# Fitting a nanobody to ribosomal protein uS10

A methionine on one of the target's helices stands out at this site, with nanobody side chains from CDR1, CDR3 and the framework gathered around it. The target is small ribosomal subunit protein uS10 from Candidatus Bipolaricaulota, possibly just one domain of it.

Target: MAREKIRIKVQSYDHELVDAAVRKIVDTAMASRAKVSGPIPLPTERRLYAVLRSPHVDKRSMEHFERKVHRRLIDIKEPTAATINALMEVELPTGIDIEIKL

Starting nanobody: QVQLVESGGRLVQTGGSLRLSCAASGDFERVFLAGWFRQAPGKEREFVAAILRDGESTYYADSVAGRFTISRDNAKNTVALQMNSLKPEDTAIYYCAAKRFSPGSKSKSYWGQGTQVTVSS

Predicted starting complex, target first:
């Protein structure tokens, strides 16, 4: 049976890559006559990690780095066979994570 | 990485039926979209059918809708195409294709080597 909606989450540390990938997916879906909802910005995820500044394990010598994960949500409504064909061939740059929810 | 091997292509008469099978090896669990394409001599490759990871969402080219049925068995890592009411226009090399989610790298499409289907008048 054809699906009523395909939900795509796009995320990256680089907001320009996210926006470019989203634009490409939206343009592709709209060219296939599918209806597109979004892109909806999802809350930016902060990821923190610690790196030791010296070979000694000393909390005062650790550095903390913050990375922001930019996220967008796209719903492709009433996807067509053309939409699916286009998704088969779409290429996105390195550094982009895509999750498809069905 | 995913490797795809098609089988089942052969000569059949108009009106006949044929079942193609595609065996996948490797990380098939991450394949969210699998399908069949075909290429007739002197023509561009065209979309035939696709099935999503849920095993229930299916899409068909207008030229095969109602005659072909795609199915997917995630436990056996297979994709199948049941072709009924075959016409000479269905003569082509049929390719299995899969699209895998590849975090941190380019998304990848995988293709099999093809299996020949010939429908005689």
């Amino acid at each position: 049976m054809a699906r009523e909606k395909i939900r795509i989450k796009v995320q990256s540390y680089d907001h320009e890559l996210v926006d470019a990938a989203v634009r490409k997916i939206v343009d592709t879906a709209m060219a296939s006559r599918a209806k597109v909802s979004g892109p909806i910005p999802l809350p930016t995820e902060r990821r923190l990690y610690a790196v030791l500044r010296s070979p000694h394990v000393d909390k005062r010598s650790m550095e903390h780095f913050e990375r922001k994960v930019h996220r967008r949500l796209i719903d492709i409504k009433e996807p067509t066979a053309a939409t699916i064909n286009a998704l088969m061939e779409v290429e996105l740059p390195t550094g982009i994570d895509i999750e498809i929810k069905l | 990485q995913v490797q795809l091997v098609e089988s089942g292509g052969r000569l059949v008469q108009t009106g006949g039926s044929l079942r193609l099978s595609c065996a996948a090896s490797g990380d098939f669990e991450r394949v969210f979209l699998a399908g069949w394409f075909r290429q007739a001599p002197g023509k561009e490759r065209e979309f035939v059918a696709a099935i999503l990871r849920d095993g229930e969402s299916t899409y068909y080219a207008d030229s095969v809708a109602g005659r072909f049925t795609i199915s997917r068995d995630n436990a056996k890592n297979t994709v199948a195409l049941q072709m009924n009411s075959l016409k000479p226009e269905d003569t082509a090399i049929y390719y299995c294709a899969a699209k895998r989610f590849s975090p941190g790298s380019k998304s990848k499409s995988y293709w099999g080597q093809g299996t020949q289907v010939t429908v005689s008048s």

Every structure and binding effect here is computed, not measured. Numbering is sequential along each chain, with no antibody scheme. Each design is made from and compared with the baseline, the best design so far. All replacements are in the binder.

## CDR2 and the target's chain ends

The first design, L52F, T58F, G104E and S105D, is predicted to destabilize the complex. F52 adds target I100 to leucine's contacts, and F58 rests against target M1. However, binder R53 loses its hydrogen bond to target I100, and position 104 loses its backbone bond to target D97. The added bulk may displace useful contacts.

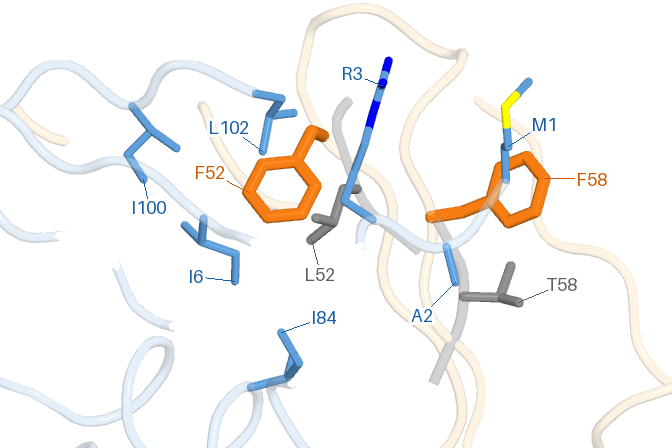
L52F and T58F near target M1, I6, I100 and L102, with old side chains gray, new ones orange and target residues blue. The close-ups each come from a single predicted structure, whose polar contacts are dashed; the text follows the consensus of the predictions, so the two can differ.

E56D with Y59D is predicted to destabilize the complex severely, leaving no reliable pose. In the baseline, E56 bonds to target M1 through its backbone, while Y59 lies against target A2, P79, T80, A81 and I84. A short, charged aspartate probably covers that patch poorly.

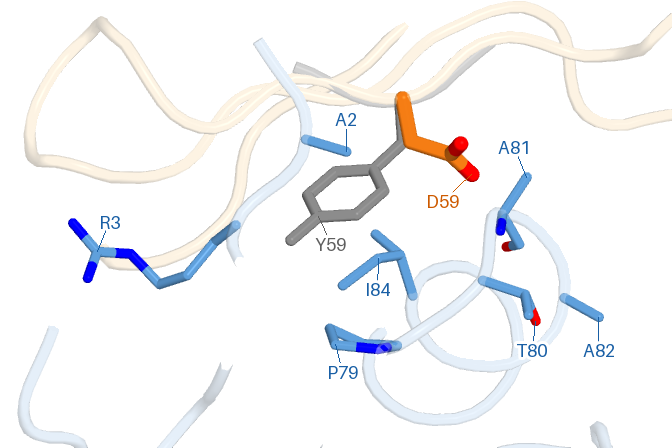
Y59D laid onto the earlier design's pose, near target P79, T80, A81 and I84.

Combining F32D, L33I, F101L and S105G leaves predicted stability essentially unchanged. D32 still touches target I100, I33 adds target L87, and L101 reaches target I100 as well as I98. The swaps may be harmless or may offset each other, and the baseline stays.

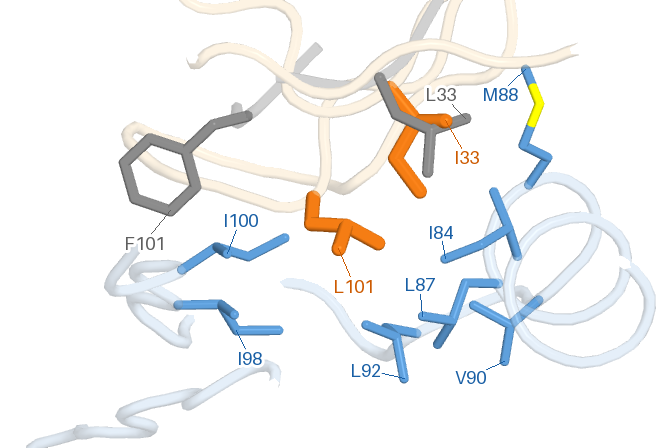
F101L and L33I near target I84, L87, M88, I98 and I100.

A large predicted destabilization follows R53T and D54V. Threonine gives up arginine's hydrogen bond to the target I100 backbone. Valine cannot keep aspartate's salt bridge with target R3 and only grazes I100 and L102. These polar links likely help anchor CDR2.

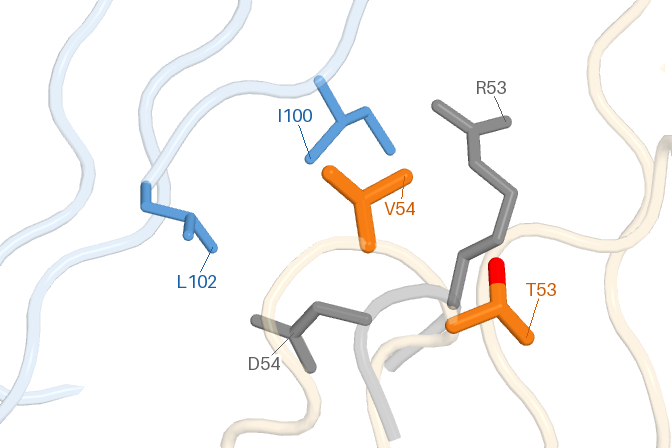
D54V and R53T near target I100 and L102, with the old binder laid onto the new pose.

T58W plus S105N is predicted to destabilize the complex. Tryptophan leans on target M1 and keeps the bond between their backbones, but threonine's other hydrogen bond to M1 disappears. Position 105 remains peripheral. As with T58F, a ring here may be a poor trade.

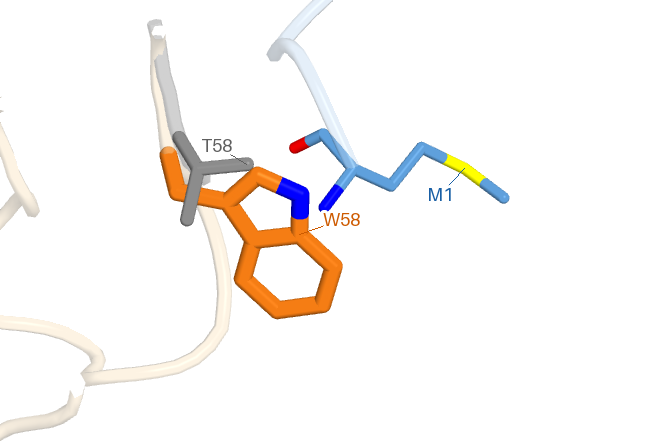
T58W beside target M1.

## Where CDR2 and CDR3 meet the helix and strands

With S57W and A97F, the complex is predicted to be far less stable, and no dependable pose emerges. Originally S57 hydrogen-bonds to target R3, and binder A97 touches target M88. Either large ring could crowd the interface.

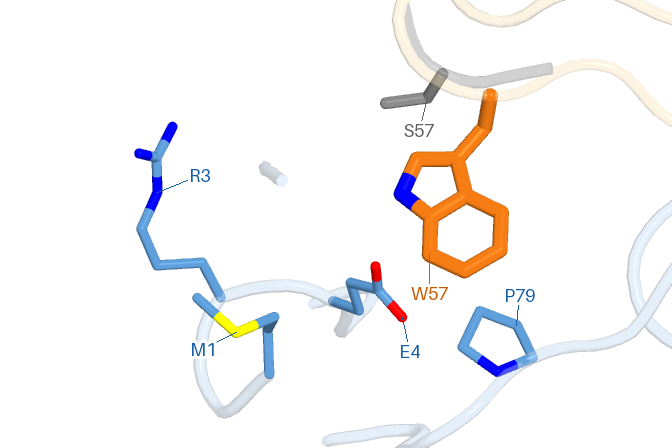
S57W with target M1, R3, E4 and P79.

Together, S57T, F101Y, P103F and S109Y are predicted to destabilize the complex sharply. The baseline has S57 bonded to target R3, F101 against target I98, P103 skimming target D97 and S109 bonded to the target M88 backbone. Without a trustworthy new pose, the contacts cannot identify a cause.

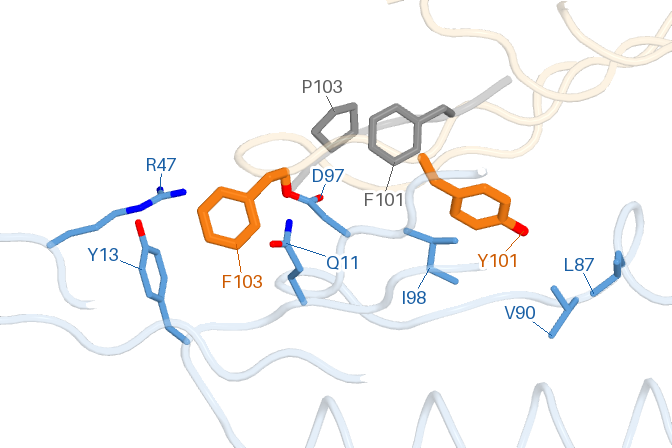
F101Y and P103F with target residues including L87, V90, D97 and I98.

The design with F32D, S57R, P103R and S109L is predicted to stabilize the complex and becomes the baseline. R57 exchanges serine's bond to target R3 for one to the target K5 backbone, and also reaches target L102. L109 trades a hydrogen bond for packing against target M88 and E89. D32 keeps touching target I100, R103 brushes target residues 96 to 99, and binder L33 and F101 both gain target L87. Broader nonpolar contact may explain the gain, though no single replacement can be credited.

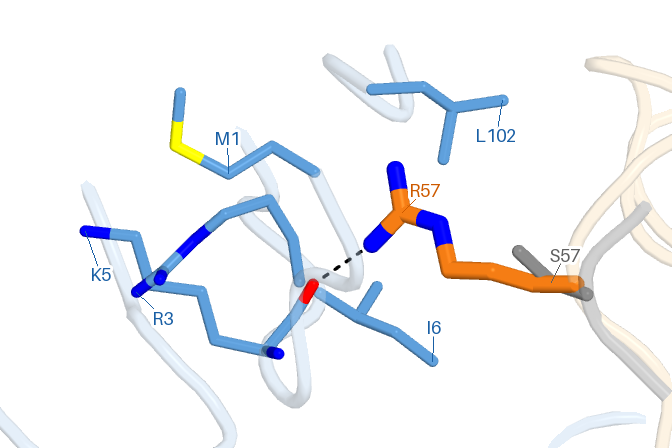
S57R near target R3, K5, I6 and L102.

## CDR3 and the hydrophobic patch around target L87

F101L, R103N, K106D and L109K are jointly predicted to destabilize the complex. In the new baseline, F101 spans target L87, L92, I98 and I100, whereas leucine keeps only I100. D106 loses lysine's contact with target T94, N103 makes only glancing contact, and binder S102 loses its bonds to target I96 and I98. A new salt bridge from K109 to target E89 apparently cannot compensate.

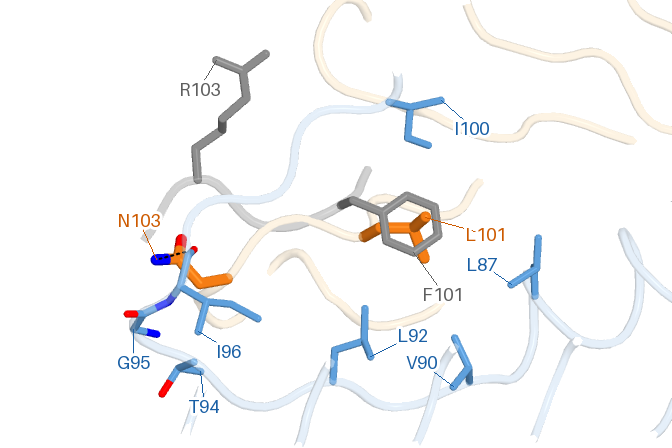
F101L and R103N near target L87, L92, I96 and I100.

The pair D54N and F101I is predicted to destabilize the complex greatly. N54 still touches target L102 but removes a negative charge near target R3. I101 retains target I98 and I100 while losing L87 and L92, and binder D32, L52 and R53 also shed contacts. Either replacement could be responsible.

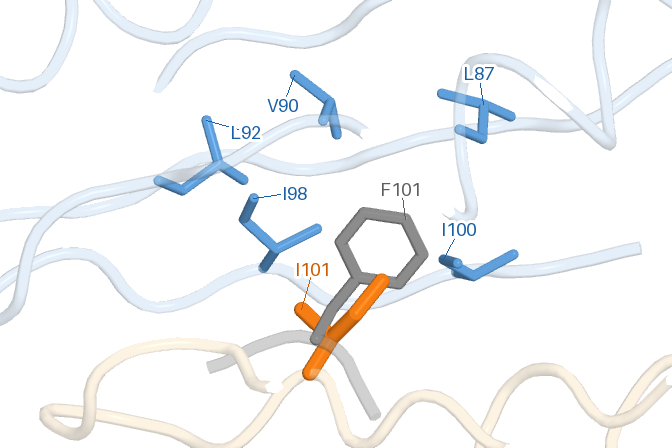
F101I among target L87, V90, L92, I98 and I100.

Predicted stability also falls with L33I, K99R, F101L and S102A. R99 preserves lysine's hydrogen bonds to the target M88 and V90 backbone, and I33 adds target I84. A102 loses serine's bond to target I96, and L101 again reaches only target I100. Poorer coverage of the patch is a plausible cause.

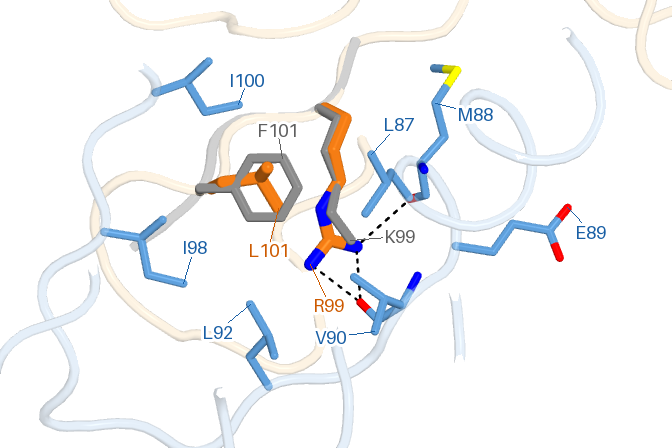
K99R and F101L near target L87, M88, V90 and I100.

L52F alongside F101V is predicted to destabilize the complex. F52 extends to target I84 and I100, but binder R53 loses its bond to target I100, as in the earlier L52F design. Valine touches only target E99, abandoning the hydrophobic patch. Bulk added in CDR2 seems no substitute for the CDR3 ring.

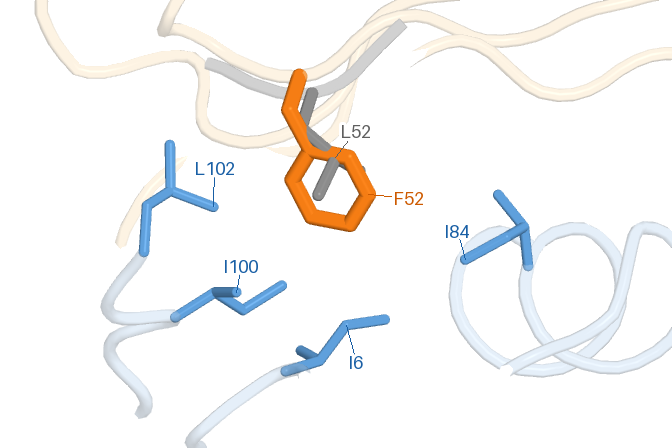
L52F near target I6, I84, I100 and L102.

## CDR1 and its neighbors in CDR3

For L33Y with S107P, the prediction is a destabilized complex. Tyrosine touches target L87 and M88 just as leucine does, proline settles against target L92, and binder R103 gains a salt bridge with target D97. Yet F101 loses target L87, and S102 loses its bonds to target I96 and I98, suggesting that CDR3 shifts.

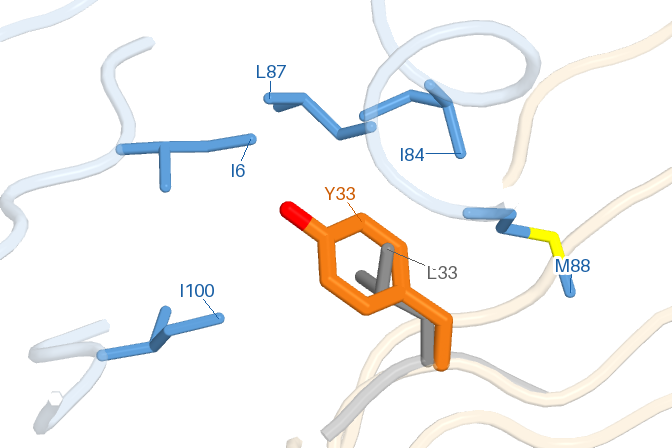
L33Y near target I84, L87 and M88.

The combination of L33M, G35A, F101I and S107G is predicted to destabilize the complex. M33 keeps leucine's contacts, and A35 presses on target M88 while binder F37 loses it. I101 misses target L87 and L92, G107 loses serine's light contact, and S102's bonds vanish. Again, the cost may lie in CDR3.

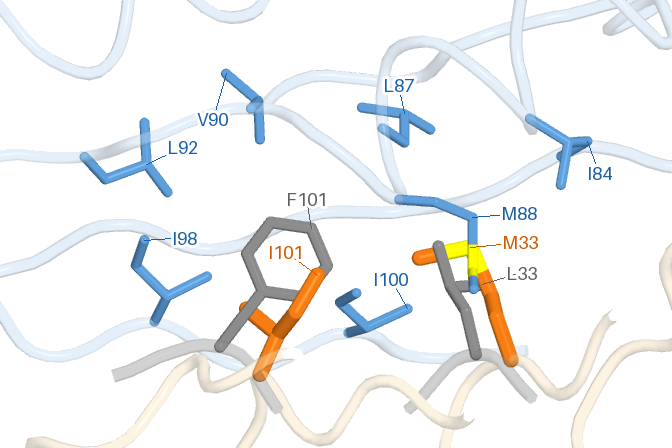
F101I and L33M near target L87, M88, L92, I98 and I100.

D54L, Y59L, F101I and S107D are predicted to destabilize the complex heavily, with no credible pose. They remove the aspartate beside target L102, the rings covering target P79 to I84 and the L87 patch, and a serine near target L92. The individual effects cannot be separated.

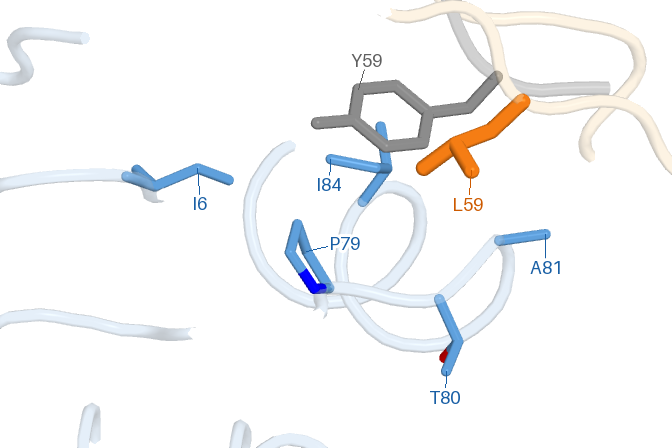
Y59L with target I6, P79, T80, A81 and I84.

L33I with S105G is predicted to stabilize the complex, and both are carried into a new baseline. Isoleucine keeps target M88 and exchanges L87 for I84. Glycine only skims target T94 to I96, and binder E56 gains a salt bridge with target R3. A better fit on the helix or a more flexible CDR3 could contribute. Unlike earlier designs with L33I, this one retains F101.

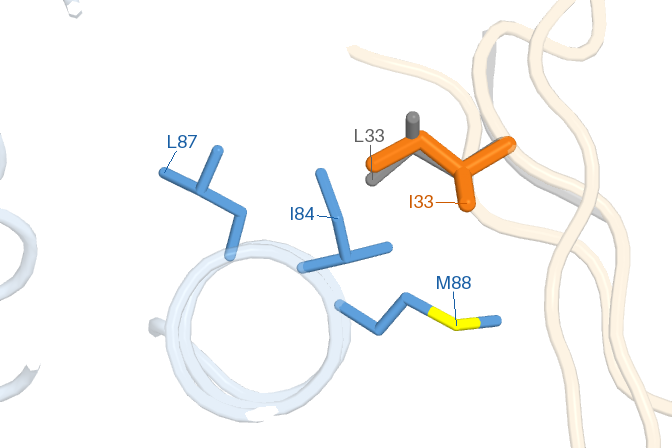
L33I beside target I84, L87 and M88.

F28T and S102A make no appreciable difference to predicted stability, so neither is kept. Position 28 has no consistent target contact either way. A102 loses the bond to target I96 but keeps its backbone bond with target I98, and the E56 salt bridge disappears. The serine hydroxyl seems dispensable here.

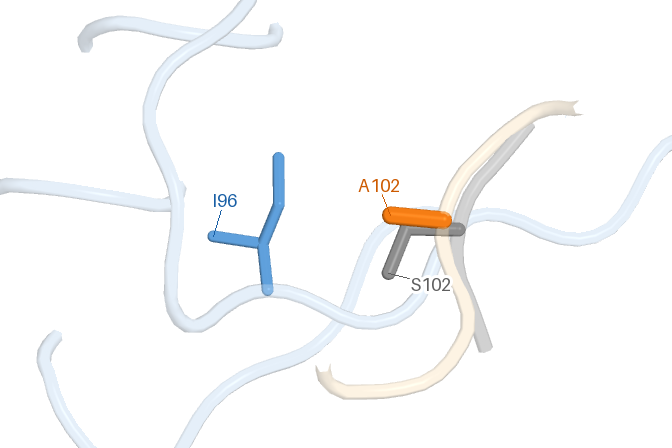
S102A beside target I96.

## What the target wants

The best design carries F32D, L33I, S57R, P103R, S105G and S109L. It is predicted to form a more stable complex than the starting nanobody, with moderate confidence in the modelled interface.

Final nanobody: QVQLVESGGRLVQTGGSLRLSCAASGDFERVDIAGWFRQAPGKEREFVAAILRDGERTYYADSVAGRFTISRDNAKNTVALQMNSLKPEDTAIYYCAAKRFSRGGKSKLYWGQGTQVTVSS

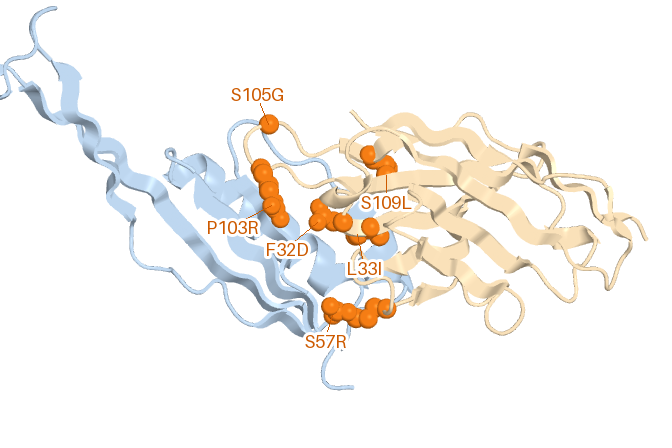
The final complex, with the target pale blue, the binder pale orange and side chains that differ from the start as orange spheres.

The predictions favor nonpolar cover for the target helix. Binder I33, F37 and L109 surround target M88, K99 bonds to its backbone, and the aromatic F47 and Y59 cover the stretch around target A81.

In CDR3, they favor phenylalanine at 101, spanning target L87, L92, I98 and I100, with the backbone of 102 bonded to target I98. No design replacing F101 improves on its baseline, although all of them carry other replacements.

In CDR2, they favor leucine at 52, arginines at 53 and 57 that reach the target backbone, and acidic D54 and E56 facing target R3. The changes to avoid, each seen only in combination, are rings at binder 52, 57 or 58, loss of D54 or Y59, and new contacts gained at the expense of CDR3's hold on the target strand.